Edits to a minibinder for 5-formyltetrahydrofolate cyclo-ligase

The target is 5-formyltetrahydrofolate cyclo-ligase from Eubacteriales.

Target sequence: MMDKTEIKKNLRREIKSRIEYLEDSYCQKASEIICDRVIAEPAYQTAETVFCFVGTKGEPDTAKILQEALDAGKRVGVPLCISDGVMEVRQIEDLTKDLKPGVFGILEPSPGLPIIKADEIDFAVLPCVTCDHQGNRLGHGKGYYDRFLKETKFPTCMICFEKLISGNIPMDDHDQKADSVITDAE

Starting binder sequence: GKEEIRKELEETQKEFKEVSPVLFDIMTFVGKEEPEPMKKEAELVKIARELKEEIEYLEKQLQ

In silico complex, binder last:
């Protein structure tokens, strides 16, 4: 019998393979659909402070969400990984001035930008490696989001390309579910 | 001279661009359940930070 560790390892390899076959045109179209759906969420629309990641390889492009939130006058927080498995949320005001590539090649907020405390966040858009439609998720290997979300109560919306959705996802006691899942599904 | 600094900057930027995708792949597709690649990840993070600092230093020299 294969344990959860081996199942997670195999699932990560499968998703990496699927990402390699995604067409750029699919990713662009799917990202647009997903962003429009997130923006339409009542929890997003009423939020004064939004926490949203900067999308990269294998993830929906979140630039539209980030820019719409700034244009609407919301406080916008993006993740900054500060140590092994620990992250902070830093406020940005400009996508080009306030974001620079970090060591992982992911755009991250400039050092010294204001910290947004977890209890100030009204709504969060979460990444995943893969997920199911019930909110179970496989995150990055260091558990940044699982650790961060453990202490929070704000509504969470996970986004994922429909082509990267998986069936049953093994969940350990420490793994955190999302409240909702948005994909580009018809 | 400044031409030597520009060449060194380009070489350092190239090295940084080669390391970052490897770190991303490990972080995303290799979980903590695989300790050998996670140990390699820690070593590469150190290298990438040093390259990023060197890039910032060289850019300042060109101002």
């Amino acid at each position: 019998m294969m344990d959860k560790t081996e199942i997670k390892k195999n699932l990560r390899r499968e998703i990496k393979s699927r990402i390699e076959y995604l067409e750029d045109s699919y990713c662009q179209k799917a990202s647009e659909i997903i962003c429009d759906r997130v923006i339409a969420e009542p929890a997003y629309q009423t939020a004064e402070t939004v926490f949203c990641f900067v999308g990269t390889k294998g993830e929906p492009d979140t630039a539209k969400i980030l820019q719409e939130a700034l244009d609407a006058g919301k406080r916008v927080g993006v993740p900054l990984c500060i140590s092994d498995g620990v992250m902070e949320v830093r406020q940005i005001e400009d996508l080009t001035k306030d974001l620079k590539p970090g060591v992982f090649g992911i755009l991250e907020p400039s050092p010294g930008l204001p910290i947004i405390k977890a209890d100030e966040i009204d709504f969060a858009v979460l990444p995943c490696v893969t997920c199911d439609h019930q909110g179970n998720r496989l995150g990055h290997g260091k558990g940044y989001y699982d650790r961060f979300l453990k202490e929070t109560k704000f509504p969470t919306c996970m986004i994922c390309f429909e082509k990267l959705i998986s069936g049953n996802i093994p969940m350990d006691d420490h793994d955190q579910k999302a409240d909702s899942v948005i994909t580009d599904a018809e | 001279g400044k031409e030597e600094i520009r060449k060194e900057l380009e070489e350092t930027q190239k090295e940084f661009k080669e390391v970052s995708p490897v770190l991303f792949d490990i972080m995303t597709f290799v979980g903590k359940e695989e300790p050998e690649p996670m140990k390699k990840e820690a070593e590469l993070v150190k290298i990438a930070r040093e390259l990023k600092e060197e890039i910032e230093y060289l850019e300042k020299q060109l101002q």

All structures and binding effects described here are computed predictions, not laboratory measurements.

The first mutant, F24D+E34F+E41Y, is likely detrimental to binding relative to the starting design, our initial incumbent. It trades an aromatic ring for a charge in the binder's first helix and does the reverse in the loop and second helix. Neither design docks reliably, so contacts cannot explain the difference.

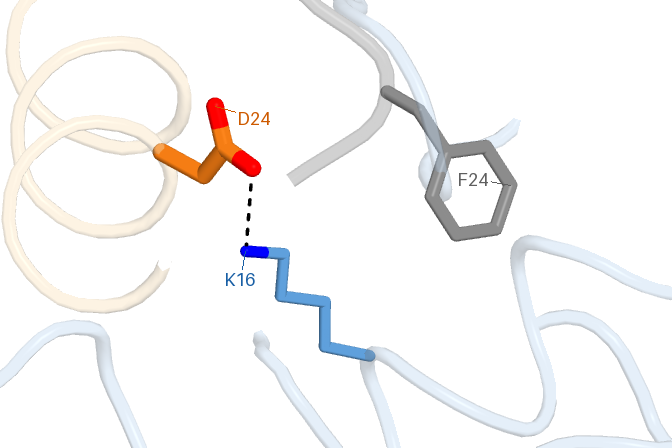
F24D near target Lys16, with the old binder overlaid on the new pose, the old side chain gray, the new one orange and target residues blue. Only one of the repeated predictions is pictured each time, with dashes for its possible hydrogen bonds; some don't hold up in repeat predictions, and the text doesn't count them.

Mutant F16H+S20A+L23P+G31A has a lower predicted affinity than the incumbent. Proline may disturb the first helix, since it lacks a backbone amide hydrogen, but the binder's placement is again too uncertain to tell.

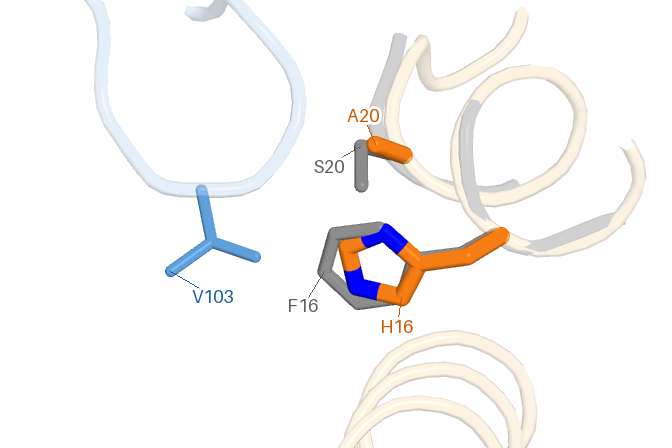
S20A and F16H near target Val103, with the old binder overlaid on the new pose.

In this model, F16D+F24Y+E33K+R49Y appears to leave the binder worse at binding. Edits in both helices and the loop still yield no dependable interface to interpret, and the starting design stays.

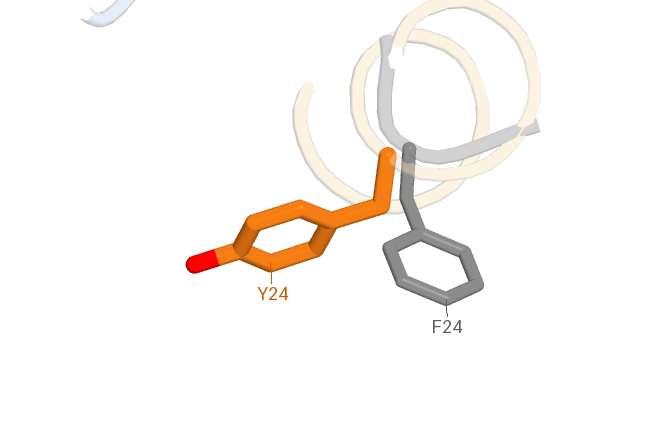
F24Y, with the old binder overlaid on the new pose and no target residue near enough to draw.

According to the structural model, P21A+M27F+E33D greatly increases binding. The binder now settles into a defined position, with Phe27 of its first helix nestled among target Phe104, Ile106, His140 and Tyr144 and a backbone hydrogen bond to target Gly141. A rigid ring plausibly suits this largely aromatic pocket better than flexible methionine. Binder Ala21 makes no lasting contact but may steady the helix, and Asp33 only grazes target Thr5. The credit cannot be divided, and all three edits carry forward.

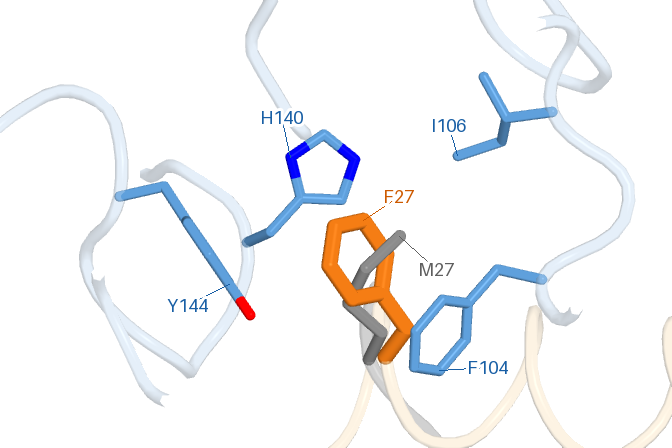
M27F with target Phe104, Ile106, His140 and Tyr144.

With F24H applied, binding is presumably enhanced. Phe24, in the binder's first helix, lay against target Thr56, Lys57 and Ile106. Histidine gives up Lys57 but adds hydrogen bonds to Thr56 and the backbone of target Phe104, suggesting that this site rewards a ring with polar atoms. Binder Val45 also reaches Phe104, although backbone hydrogen bonds from binder Phe27 and Thr28 disappear. This mutant becomes the incumbent.

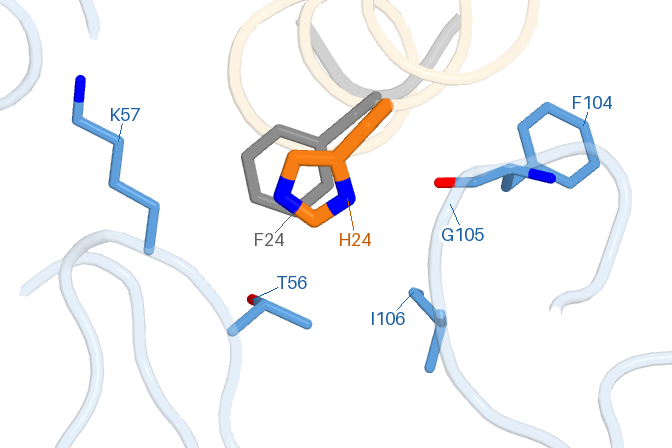
F24H with target Thr56, Lys57, Phe104, Gly105 and Ile106.

The prediction for A48G+E50K is that binding goes up. In the binder's second helix, Gly48 retains only a trace of alanine's contact with target Val103, and position 50 stays clear of the target. The contacts do not explain the gain, but both edits are kept.

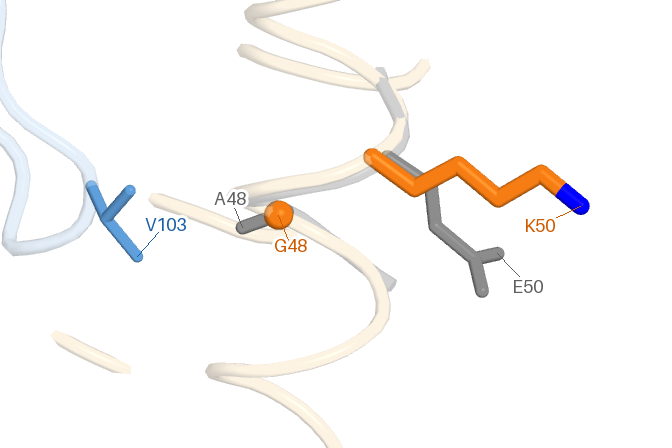
A48G and E50K with target Val103.

E18A+R49Q+E53A is likely neutral for binding. Binder positions 18 and 53 make no lasting contact, and Gln49 brushes target Val103 as lightly as arginine did. These charges seem dispensable, and the incumbent stands.

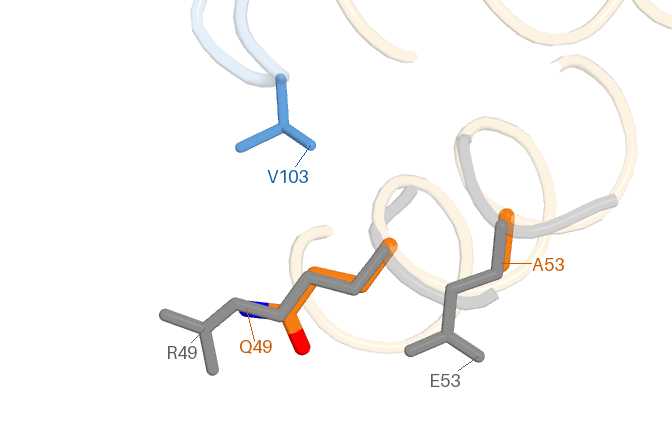
R49Q and E53A with target Val103.

Mutant F16M+F27G+T28V has a much lower predicted affinity. Binder Met16 and Val28 preserve the contacts with target Val103 and His140, respectively. Gly27, however, vacates the pocket where phenylalanine met target Cys81, Phe104, Ile106, His140 and Tyr144, and binder His24 loses its hydrogen bond to the Phe104 backbone. The emptied pocket is the likeliest cause.

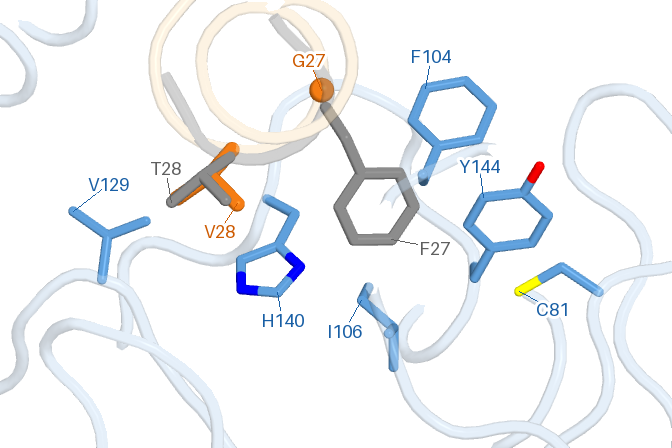
F27G and T28V with target Cys81, Phe104, Ile106, Val129, His140 and Tyr144.

In this model, F27P+K32P+R49Q appears to leave the binder far worse at binding. It no longer docks reliably. Proline at binder position 27 both removes the pocket-filling ring and may distort the helix, which would account for this, though the edit is not tested alone.

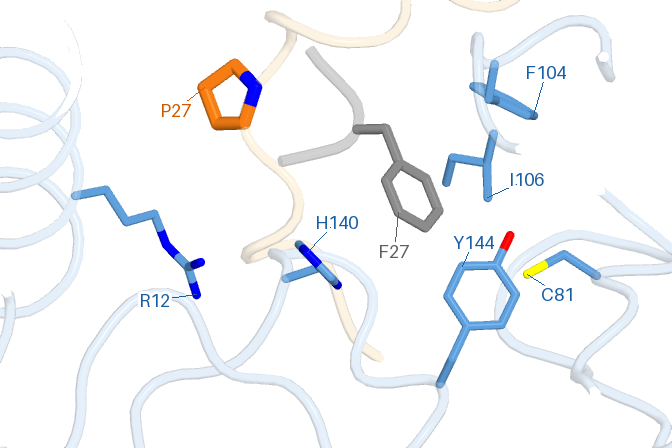
F27P overlaid on the earlier design's pose, with target Arg12, Cys81, Phe104, Ile106, His140 and Tyr144.

According to the structural model, F16Y+E41W+R49N sharply decreases binding. Binder Tyr16 adds hydrogen bonds to the backbone of target Gly102 and Val103, and Asn49 still skims Val103. Trp41, in the second helix, keeps glutamate's contact with target Phe104 but cannot form its salt bridge to target Lys142. That lysine now meets the backbone of binder Ile26 and Phe27, and Phe27 leaves target Cys81. The new hydrogen bonds apparently fail to repay these losses.

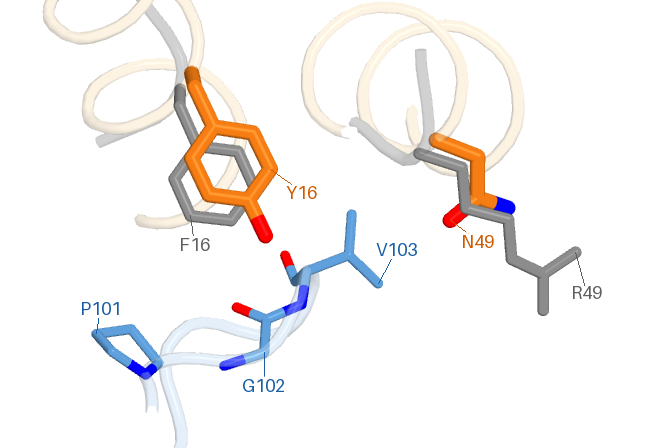
F16Y and R49N with target Pro101, Gly102 and Val103.

With L23M applied, binding is presumably much reduced. Like leucine, methionine at this first-helix position touches target Val103 and Phe104. Yet binder Ser20 loses its hydrogen bond to the Val103 backbone, while binder Glu41 leaves Phe104 and approaches target Asp84, a like charge. Leucine's branched shape may seat the neighboring residues in a way that an unbranched chain does not.

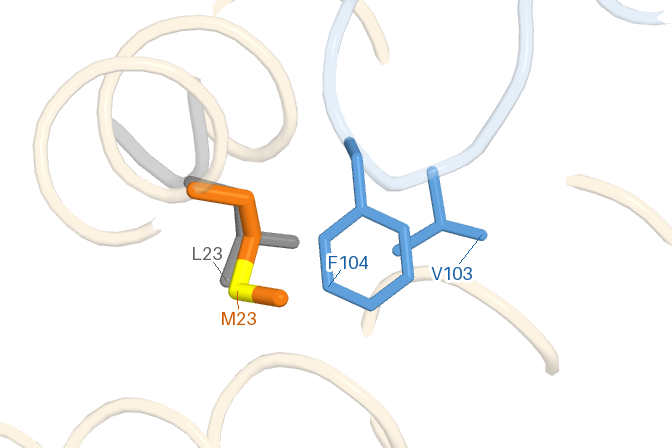
L23M with target Val103 and Phe104.

The prediction for V19I+F27L+P35K+E41F is that binding falls steeply. Binder positions 19 and 35 remain off the interface. Leu27 still reaches target Phe104 and Tyr144 but loses Cys81, Ile106 and His140, while Phe41 rests against target Lys142 without pairing its charge. Incomplete filling of the pocket and the missing salt bridge may both matter.

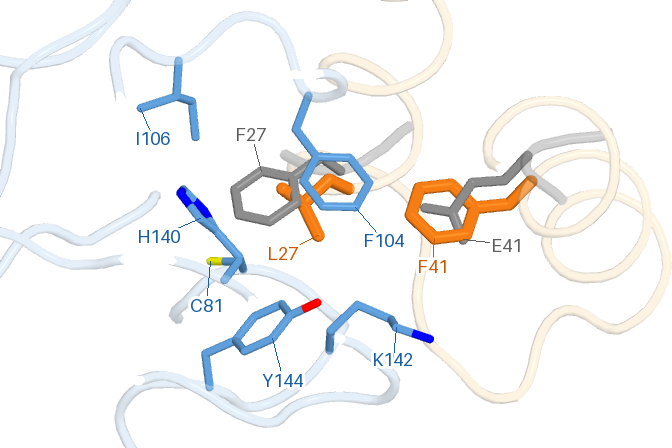
F27L and E41F with target Cys81, Phe104, Ile106, His140, Lys142 and Tyr144.

D33E+E41A is likely very detrimental to binding. The longer Glu33 in the binder's loop gains contact with target Thr5 and Lys9, but Ala41 abandons both target Phe104 and Lys142, and binder Phe27 slips from target Cys81. Replacing Glu41 has now repeatedly accompanied a large predicted loss, which implicates its salt bridge without isolating it.

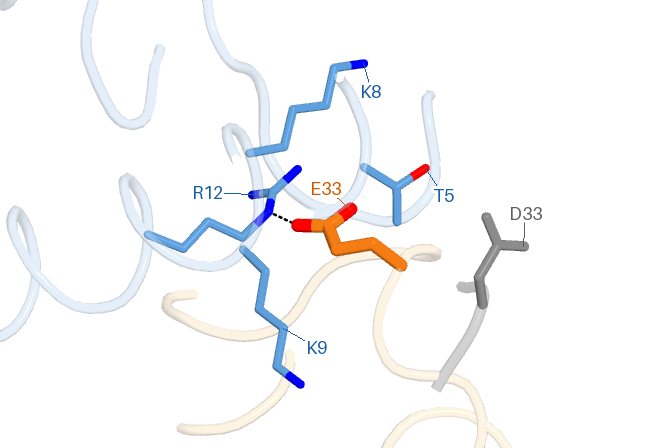
D33E with target Thr5, Lys8, Lys9 and Arg12.

Mutant V22I has a predicted affinity similar to the incumbent's. Neither side chain at this first-helix position engages the target, so the added carbon probably has little to act on. The edit is not kept.

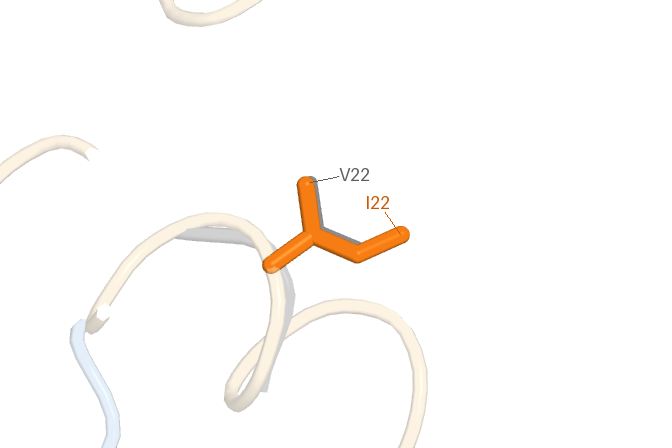
V22I, with no target residue near enough to draw.

In this model, G31S+K32P+K46P+R49Q appears to leave the binder better at binding. Lys32 in the binder's loop sat near target Arg147; proline removes that like-charge pairing and lies against target Gly141 and Lys142. Binder Gln49 now meets target Val103 more fully, although Ser20 loses its hydrogen bond there. Ser31 and Pro46 make no lasting contact. Pro32 is a plausible contributor, and its earlier appearance alongside Pro27 may have masked a benefit. All four edits enter the incumbent.

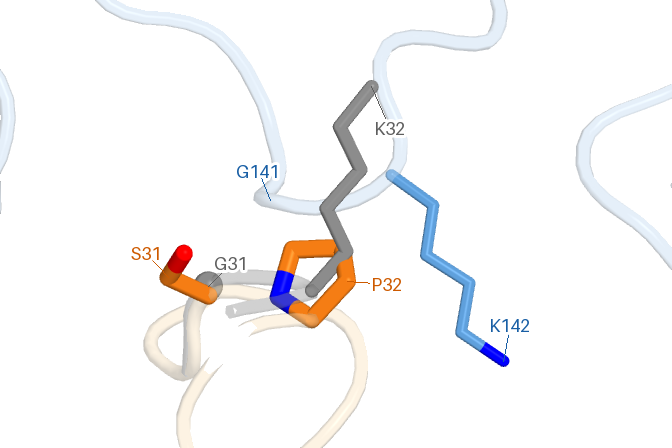
K32P and G31S with target Gly141 and Lys142.

According to the structural model, D33S leaves binding essentially unaffected. Serine gives up only the faint contact between this binder loop position and target Thr5, which apparently contributes little. Asp33 stays.

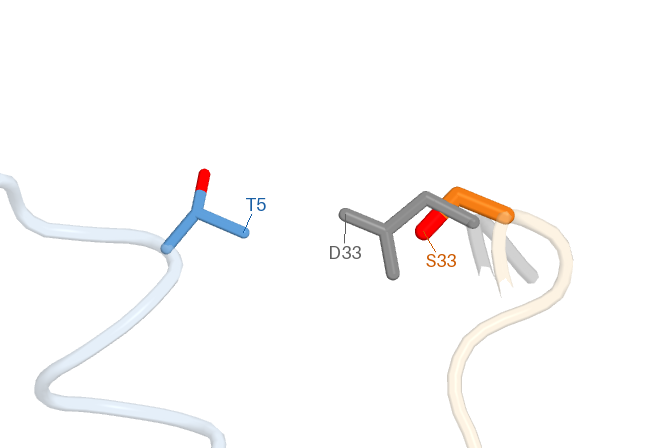
D33S with target Thr5.

With D25Q+F29Q applied, binding is presumably much reduced. In the binder's first helix, Asp25 formed a salt bridge with target Lys16, and Phe29 lay among target Arg12, Lys16, Ile19 and Val129. Gln25 makes no lasting contact and Gln29 retains only Lys16. Binder Phe27 also loses target Cys81 and Tyr144. A new salt bridge from binder Glu34 to target Arg13 does not seem to offset the missing charge and ring.

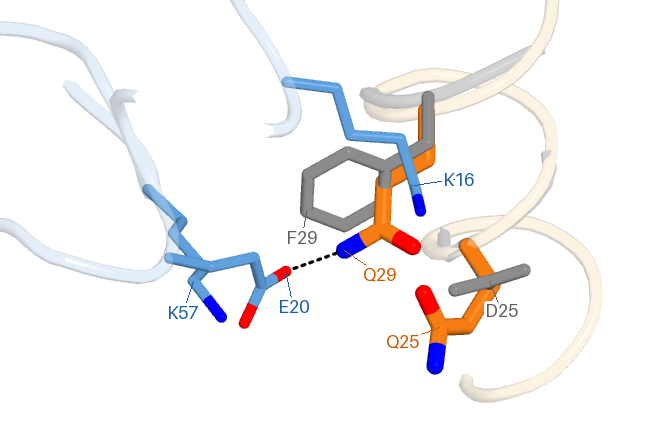
F29Q and D25Q with target Lys16, Glu20 and Lys57, the old binder overlaid on the new pose.

The prediction for H24L+F27Y+V45A is that binding goes down. Binder Leu24 touches target Thr56 and Ile106 but cannot supply histidine's hydrogen bond to the Phe104 backbone. Tyr27 keeps the pocket contacts apart from target Cys81, and the smaller Ala45 no longer reaches target Phe104. Each loss could contribute.

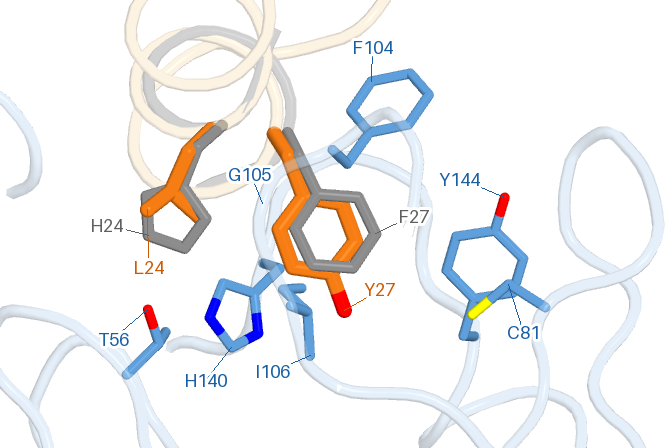
F27Y and H24L with target Thr56, Cys81, Phe104, Gly105, Ile106, His140 and Tyr144.

The best design overall is thus the incumbent that combines P21A+M27F+E33D, F24H, A48G+E50K and G31S+K32P+K46P+R49Q. It has a confidently modelled interface and is predicted to bind far better than the starting design.

Final binder sequence: GKEEIRKELEETQKEFKEVSAVLHDIFTFVSPDEPEPMKKEAELVPIGQKLKEEIEYLEKQLQ

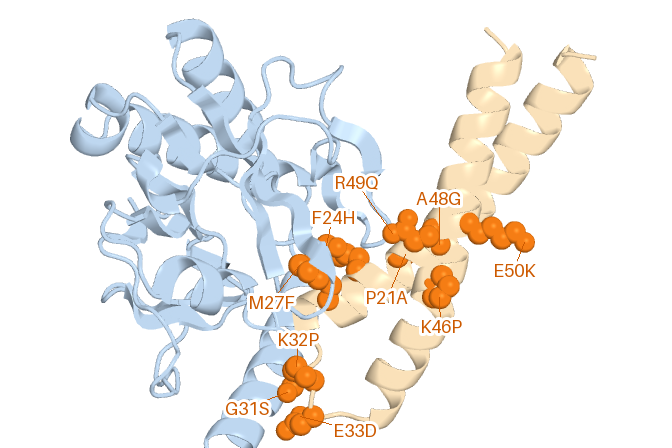
The final complex, with the target pale blue, the binder pale orange and side chains that differ from the start as orange spheres.

The predictions favor a binder whose first helix carries most of the interface. Phe27 fills the target pocket around Phe104, Ile106, His140 and Tyr144, and Phe29 covers the target patch around Ile19 and Val129. Binder position 23 favors branched leucine against target Val103 and Phe104, and position 24 favors histidine, which can hydrogen bond to the Phe104 backbone. Binder Phe16, Val45 and Gln49 add contacts around the same target loop. Acidic side chains at binder positions 25 and 41 pair with target Lys16 and Lys142, while an uncharged proline suits position 32.

The models disfavor methionine at binder position 23 and, on the evidence of combined edits, shrinking Phe27, making position 29 polar or removing either salt bridge. Conservative edits at binder positions 22 and 33 are predicted to matter little.